# What Makes a Minibinder Better Against an Arabidopsis HSF-Type DNA-Binding Domain?

What stands out on this target, an HSF-type DNA-binding domain-containing protein from Arabidopsis? A helical tyrosine that offers a binder both a greasy ring and a polar hydroxyl. The starting design, a 65-residue minibinder, uses both.

Target sequence: MDPSSSIARKALDLLKKTYEVVDHPSTNSIISWGHDNKSFIIWDLEGFEKFLLPNILSPGNLGVYASYLKLYGFLKVESEQKWEFADDDFVRGHPELLEKITDRYKIYCQAFCAREGLII

Starting design: MSKLEKAIKRMEEAVSPVMANGESPAVILLVLRNVKDDALEAVGDKDKAEVIRVYESLKRIIKSQ

A model of the two together, with the target as the first chain:
Amino acid sequence: MDPSSSIARKALDLLKKTYEVVDHPSTNSIISWGHDNKSFIIWDLEGFEKFLLPNILSPGNLGVYASYLKLYGFLKVESEQKWEFADDDFVRGHPELLEKITDRYKIYCQAFCAREGLII
Amino acid sequence: MSKLEKAIKRMEEAVSPVMANGESPAVILLVLRNVKDDALEAVGDKDKAEVIRVYESLKRIIKSQ
Repeated sequence: MDPSSSIARKALDLLKKTYEVVDHPSTNSIISWGHDNKSFIIWDLEGFEKFLLPNILSPGNLGVYASYLKLYGFLKVESEQKWEFADDDFVRGHPELLEKITDRYKIYCQAFCAREGLII
Repeated sequence: MSKLEKAIKRMEEAVSPVMANGESPAVILLVLRNVKDDALEAVGDKDKAEVIRVYESLKRIIKSQ
């Protein structure tokens, strides 16, 4: 498998799992859609990290998760109690748009490697 | 634990084999850069040089792989 395709596929897996927990009504007290349907809100950071994150990113922690979302192009709004992440292609009802995020991320990683003299 | 000690630990954890598990060195470097930026925001001005020194050391280790 092409290394750039592996990077995009891992990112897509993370984003699909994120989408699933955001969209599932049973997890709304921990994580849910934002009011514009183009963001999600983590209401309970400790609960998310302990109970939901291990299925999304393992091994991992909340800081690493946030770093991945930032690399994917999400904008982060935070307070001491909650985090919100927004992207124009992370849209309620449109999980097919997640591939636009990972395509953009793949291009970003390729450009980074070219600038730094790295092999992806 | 001081703010500096926490910042250094977080940078080291970001590149540990457990956290990096099968990840591309390029992605590890990008994650490390983000953690370094957070660390610079968290520590006092007198400690920023040490944060940068540790970052550069970890960066060299990753690039040598």

That tyrosine is the target's Y108. In the starting model, the binder's L30 lies against it and the binder's R33 hydrogen-bonds to it, both from the binder's helix 2. Around it sit the target's L71, F112 and L118, with S67 and Y68 on another helix and P59 in a loop.

How far can all this be trusted? Structures and outcomes alike are computed, not measured, and any predicted effect on binding may prove wrong.

## Trial 1: E41K

Weaker or stronger: the binder with E41K? Neither, by prediction; the best design so far remains the starting one.

Why so little change? E41 is on helix 2 of the binder but has no lasting contact with the target, and neither does K41. Reversing a charge probably matters little where no partner is in reach. M19 gains a contact with the target's V64, with no visible benefit.

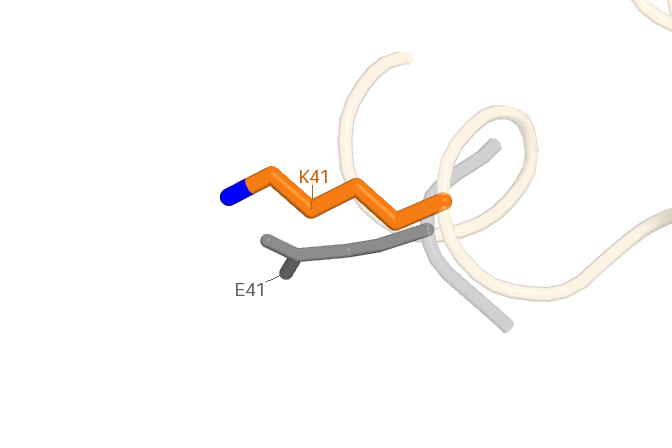
Close-up of E41K, with the old side chain gray, the new one orange and target residues blue; no target residue is close enough to be drawn. These views use one predicted model apiece and draw its polar contacts as dashes; the discussion ignores those that don't recur across predictions.

## Trial 2: I28V

Would I28V be a step backward for this binder? No, a step forward is predicted, and this mutation is carried forward.

What does the smaller side chain do? Nothing visible at the interface: position 28, on helix 2, has no settled target contact before or after. Elsewhere, N34 gains a hydrogen bond to the backbone of the target's S67, while R33 comes near the target's R115, a like charge. The contacts don't clearly explain the gain.

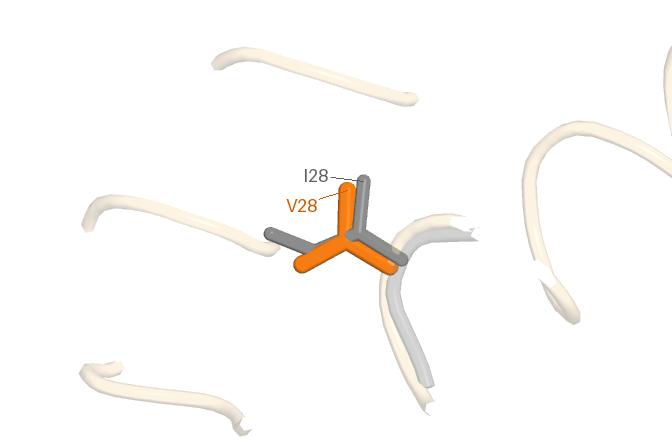
Close-up of I28V; no target residue is close enough to be drawn.

## Trial 3: R33H

Would R33H hurt how this binder sticks to the target? Yes, it's predicted to hurt badly, so the best design so far stays as it was.

What is lost? R33, on helix 2, hydrogen-bonds to the target's Y108, and H33 makes no lasting contact at all. Histidine is smaller than arginine, which may leave it short of the tyrosine. Being rid of the like charge near R115 doesn't make up for it. Contacts from S24, A26 and N34 also go, though D38 gains a salt bridge with the target's K70.

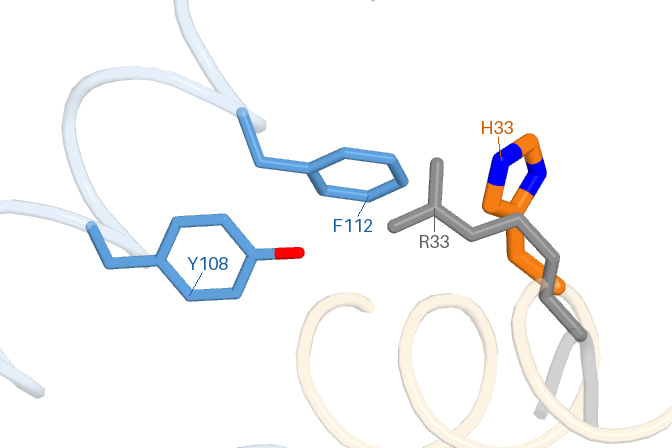
Close-up of R33H with the target's Y108 and F112.

## Trial 4: L30F/N34Q

Can the L30F/N34Q variant out-bind the best design so far? No, it falls far short in the prediction, and it is set aside.

What were the two residues doing? Both are on helix 2. L30 nestles among the target's L71, Y108 and F112, while N34 hydrogen-bonds to S67, through both its side chain and its backbone, and touches K70. The model can't place the variant reliably, so its new contacts are unknown. Both replacements are larger, which may crowd a close fit, but the pair can't be separated.

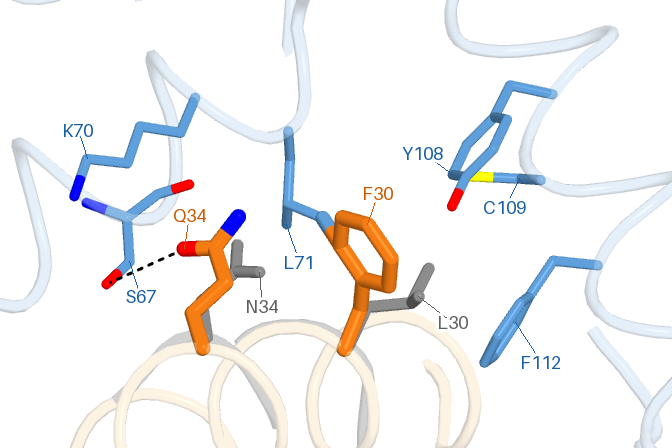
Close-up of L30F/N34Q with the target's S67, K70, L71, Y108, C109 and F112.

## Trial 5: E23K/K63Y

Can I order E23K/K63Y without worrying about losing binding? No, binding likely drops, and by a lot; the best design so far is unchanged.

Where does the trouble lie? E23, in a binder loop, hydrogen-bonds to the target's Y68, whereas K23 only grazes Y68 and P59. On helix 3, Y63 keeps K63's contact with the target's L118 and adds a hydrogen bond to E116. The lost bond to Y68 is the likelier cause, but the mutations were made together, so that is an inference.

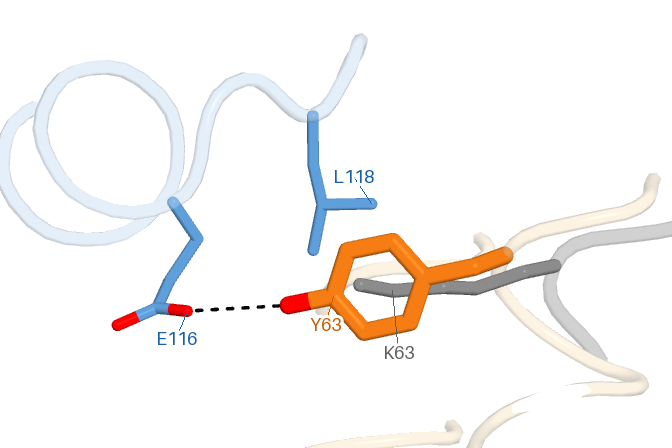
Close-up of K63Y with the target's E116 and L118.

## Trial 6: L29Y/L30R

Had L29Y/L30R been chosen, would the binder have held onto the target more firmly? No, far less firmly by prediction, and the best design so far stands.

What do the leucines touch? Side by side on helix 2, L29 meets the target's F112 and L118, and L30 meets L71, Y108 and F112. No dependable placement emerges for the variant. L30R puts a charge where greasy residues gather, a plausible reason for the loss, though L29Y came with it.

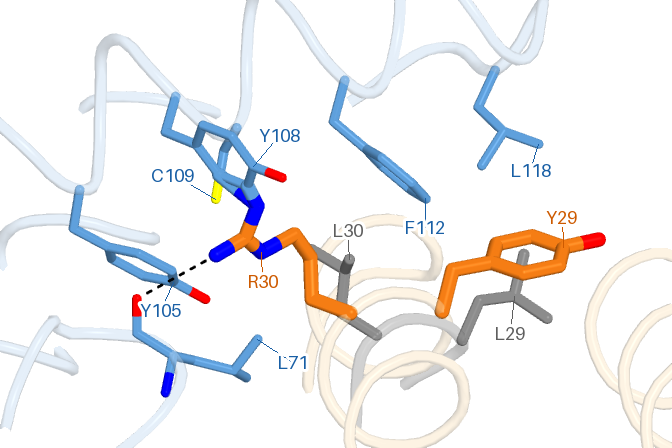
Close-up of L29Y/L30R with the target's L71, Y105, Y108, C109, F112 and L118.

## Trial 7: E23L/L30V

Weaker or stronger: the binder with E23L/L30V? Much weaker, the prediction says, so neither mutation is kept.

What is at stake? The loop residue E23 hydrogen-bonds to the target's Y68, and a leucine side chain can't do that. L30, on helix 2, fills space beside L71, Y108 and F112, and valine is smaller. Either change could contribute. With the variant's position in doubt, the model can't say which matters more.

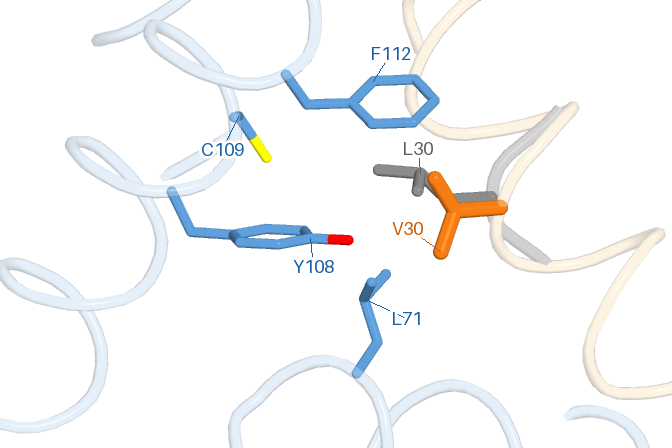
Close-up of L30V with the target's L71, Y108, C109 and F112.

## Trial 8: R10Q/K63I

Would R10Q/K63I be a step backward for this binder? No, more like standing still, by prediction; the best design so far keeps its place.

Does anything change at the interface? R10, on helix 1, has no settled target contact, and Q10 has none either. On helix 3, K63 rests against the target's L118, and I63 loses that contact, as does L29. The level result suggests that touching L118 adds little here.

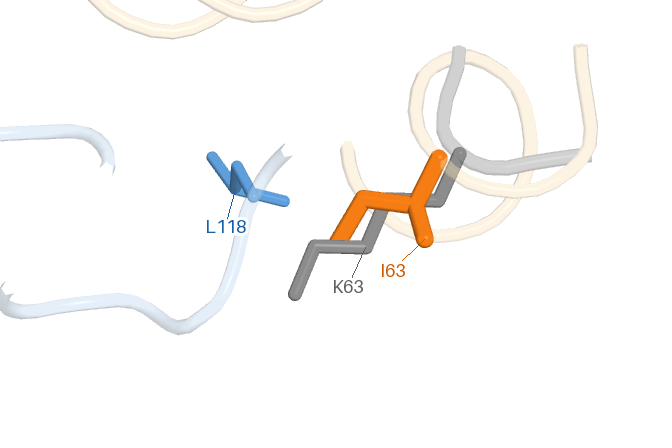
Close-up of K63I with the target's L118.

## Trial 9: N21L

Would N21L hurt how this binder sticks to the target? No, likely no real effect, and the best design so far is retained.

What is exchanged? At the end of helix 1, N21's side chain hydrogen-bonds to the backbone of the target's P59. L21 gives that up for greasy contact with L57, P59 and Y68. The hydrogen bond from residue 21's own backbone to the target's K10 survives. A polar contact traded for greasy ones may roughly balance, even with small contacts lost at S24 and L29.

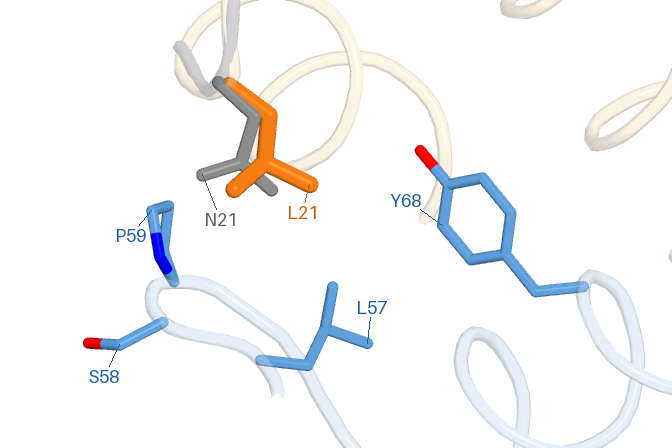
Close-up of N21L with the target's L57, S58, P59 and Y68.

## Trial 10: L30I/R33I

Can the L30I/R33I variant out-bind the best design so far? No, it's predicted to fall far short, and it is dropped.

Which contacts survive? On helix 2, I30 still touches the target's L71, Y108 and F112, and adds C109. I33 reaches F112 but can't replace R33's hydrogen bond to Y108, because its side chain is nonpolar. N34's hydrogen bonds to S67 vanish too. The lost polar contacts are the likelier reason, though L30I isn't cleared.

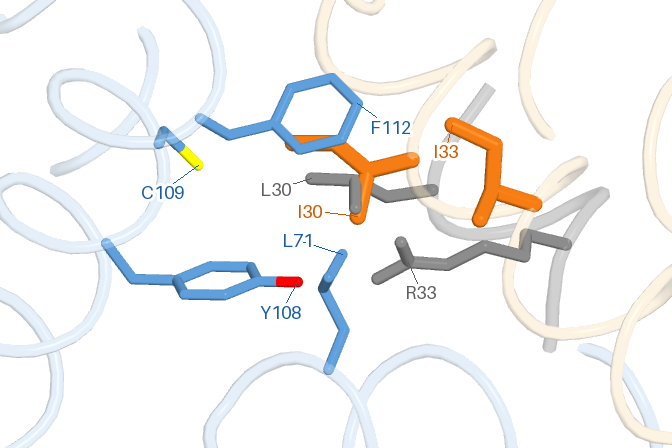
Close-up of L30I/R33I with the target's L71, Y108, C109 and F112.

## Trial 11: G22S/L29Y

Can I order G22S/L29Y without worrying about losing binding? Yes, binding should hold steady, though with no gain the best design so far remains in place.

Is that surprising? Somewhat. In the loop, S22 brushes the target's K10 just as G22 did. On helix 2, Y29 loses L29's contacts with F112 and L118. The contacts don't explain why so little changes, but the pair together seems tolerated.

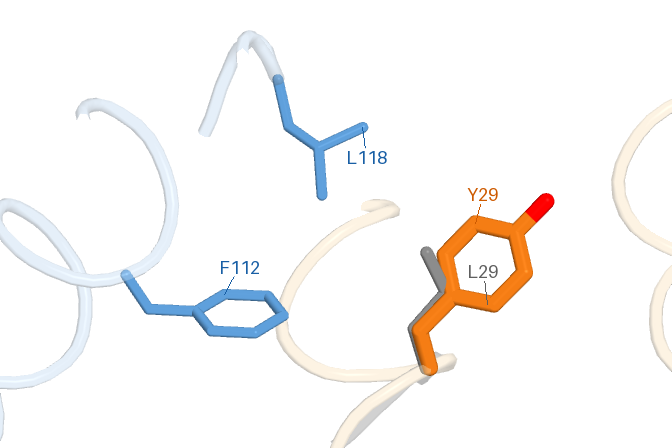
Close-up of L29Y with the target's F112 and L118.

## Trial 12: V27F/N34F

Had V27F/N34F been chosen, would the binder have held onto the target more firmly? No, much less firmly by prediction, and the best design so far isn't replaced.

What did the old residues provide? From helix 2, V27 touches the target's I7 and Y68, while N34 hydrogen-bonds to S67 and lies along K70. Phenylalanine is much larger than either, so crowding is a fair guess. The variant's pose is too uncertain to check this or to divide the blame.

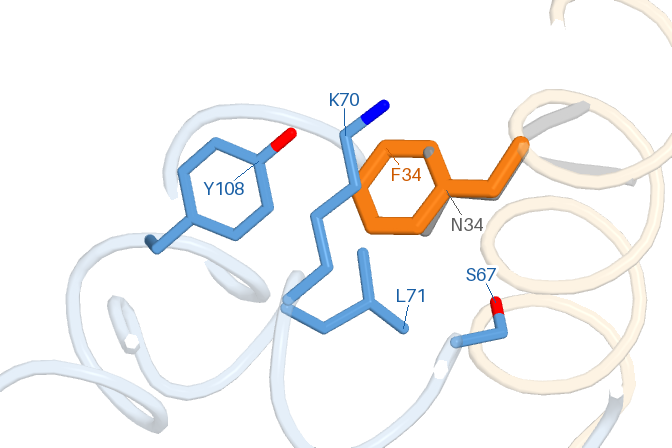
Close-up of N34F, laid onto the earlier design's pose, with the target's S67, K70, L71 and Y108.

## Trial 13: V35F/K46E

Weaker or stronger: the binder with V35F/K46E? Much stronger, according to the prediction, and both mutations are carried forward.

What is new? V35, on helix 2, has no lasting target contact, whereas F35 settles against the target's G63, V64 and S67. Its larger aromatic side chain probably fills space that valine left open. K46E, on helix 3, touches nothing on the target before or after. The contacts point to F35, but no variant tests it alone.

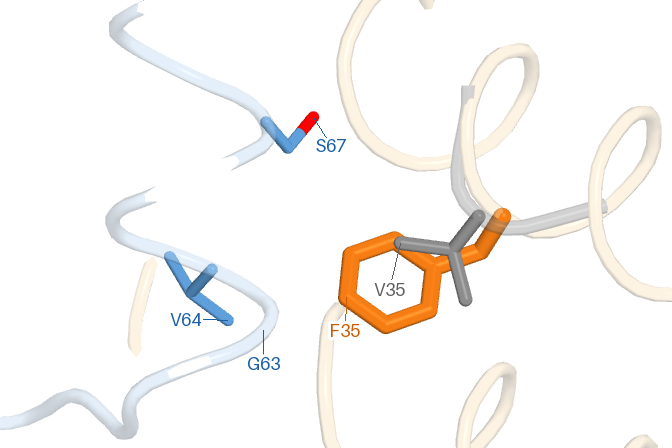
Close-up of V35F with the target's G63, V64 and S67.

## Trial 14: P17I

Would P17I be a step backward for this binder? No, a further step forward is predicted, and P17I joins the best design so far.

What does isoleucine add? P17, on helix 1, touches only the target's P59. I17 keeps that contact and reaches G60 and V64 as well, probably because its greasy side chain is larger. V18 also gains contact with Y68. N34 loses its hydrogen bond to the backbone of S67, but the predicted balance is still favorable.

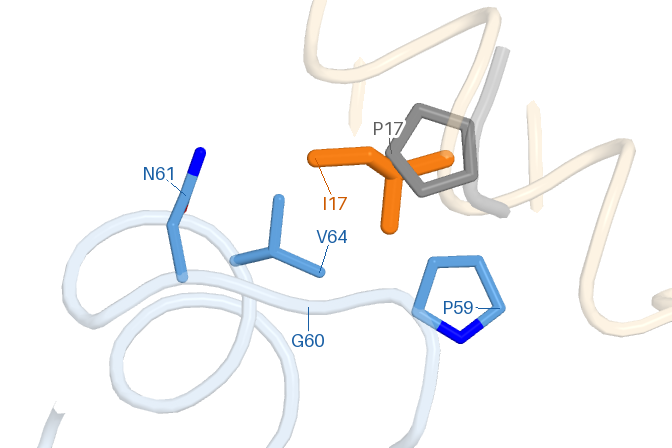
Close-up of P17I with the target's P59, G60, N61 and V64.

## Trial 15: I17V/R33P

Would I17V/R33P hurt how this binder sticks to the target? Yes, it's predicted to hurt plainly, so I17 and R33 stay.

What goes missing? On helix 1, the smaller V17 keeps the target's P59 and V64 but loses G60. On helix 2, P33 can't make R33's side-chain hydrogen bond to Y108, and N34's bond to S67 also disappears. L30 and V31 pick up greasy contacts that don't compensate. The lost polar contacts probably weigh most, but the two mutations aren't separated.

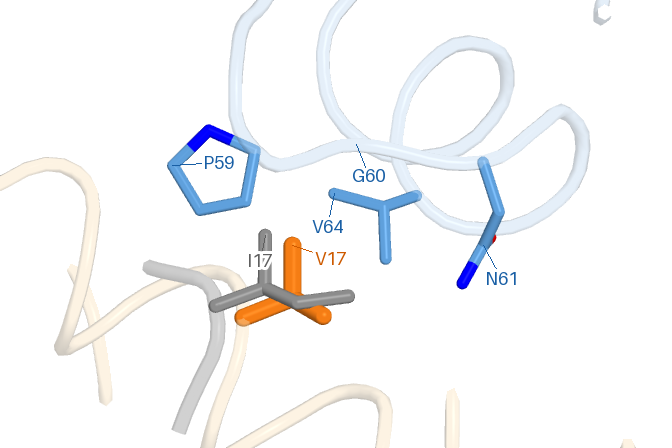
Close-up of I17V with the target's P59, G60, N61 and V64.

## Trial 16: S24T

Can the S24T variant out-bind the best design so far? No, it ties, by prediction, and S24 is kept.

Why a tie? S24, in the loop before helix 2, touches the target's I7, and so does T24. Threonine is only slightly larger and keeps the hydroxyl, so the two probably do much the same job.

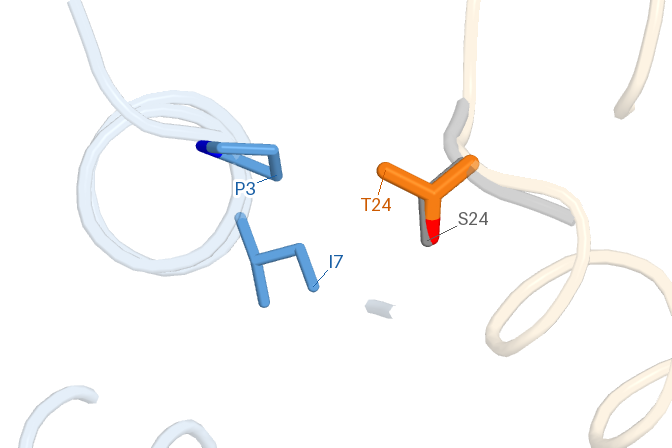
Close-up of S24T with the target's P3 and I7.

## Which design comes out best?

The one reached with P17I, which carries P17I, I28V, V35F and K46E. It is predicted to bind far better than the starting design.

Final design: MSKLEKAIKRMEEAVSIVMANGESPAVVLLVLRNFKDDALEAVGDEDKAEVIRVYESLKRIIKSQ

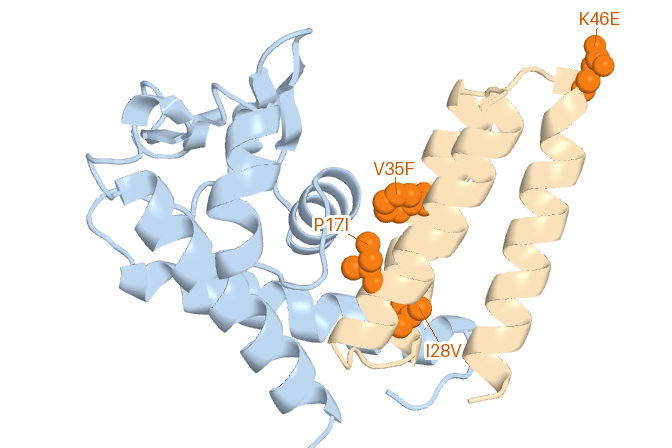
The whole final complex, target pale blue and binder pale orange, with side chains that differ from the start shown as orange spheres.

## What does this target want from a binder?

Which positions carry the interface? Mostly helix 2. The predictions favor arginine at 33, hydrogen-bonded to the target's Y108. Histidine alone does badly there, and isoleucine and proline do badly in pairs. Leucine at 30 suits the greasy patch of L71, Y108 and F112. Phenylalanine, arginine, valine and isoleucine all accompany large predicted losses, though always beside a second mutation. Asparagine at 34, facing S67, looks worth keeping for similar reasons, with the same doubt.

Where does more bulk help? At 35, a large aromatic side chain meets G63, V64 and S67, although K46E came with it. At 17, isoleucine tested alone improves on proline by reaching G60 and V64. Valine at 28 is also favored, for reasons the contacts don't show.

What about the loop? A hydrogen-bonding acid at 23 suits Y68. Lysine and leucine there both accompany large losses, again in pairs.

Where is there freedom? Positions 21, 24 and 41 tolerate the single changes tried, and 10, 22, 29 and 63 tolerate at least one paired change.

What is best avoided? The predictions speak against giving up the polar contacts to Y108, S67 and Y68, against placing a charge in the greasy patch at 30, and against assuming that extra bulk helps everywhere on helix 2.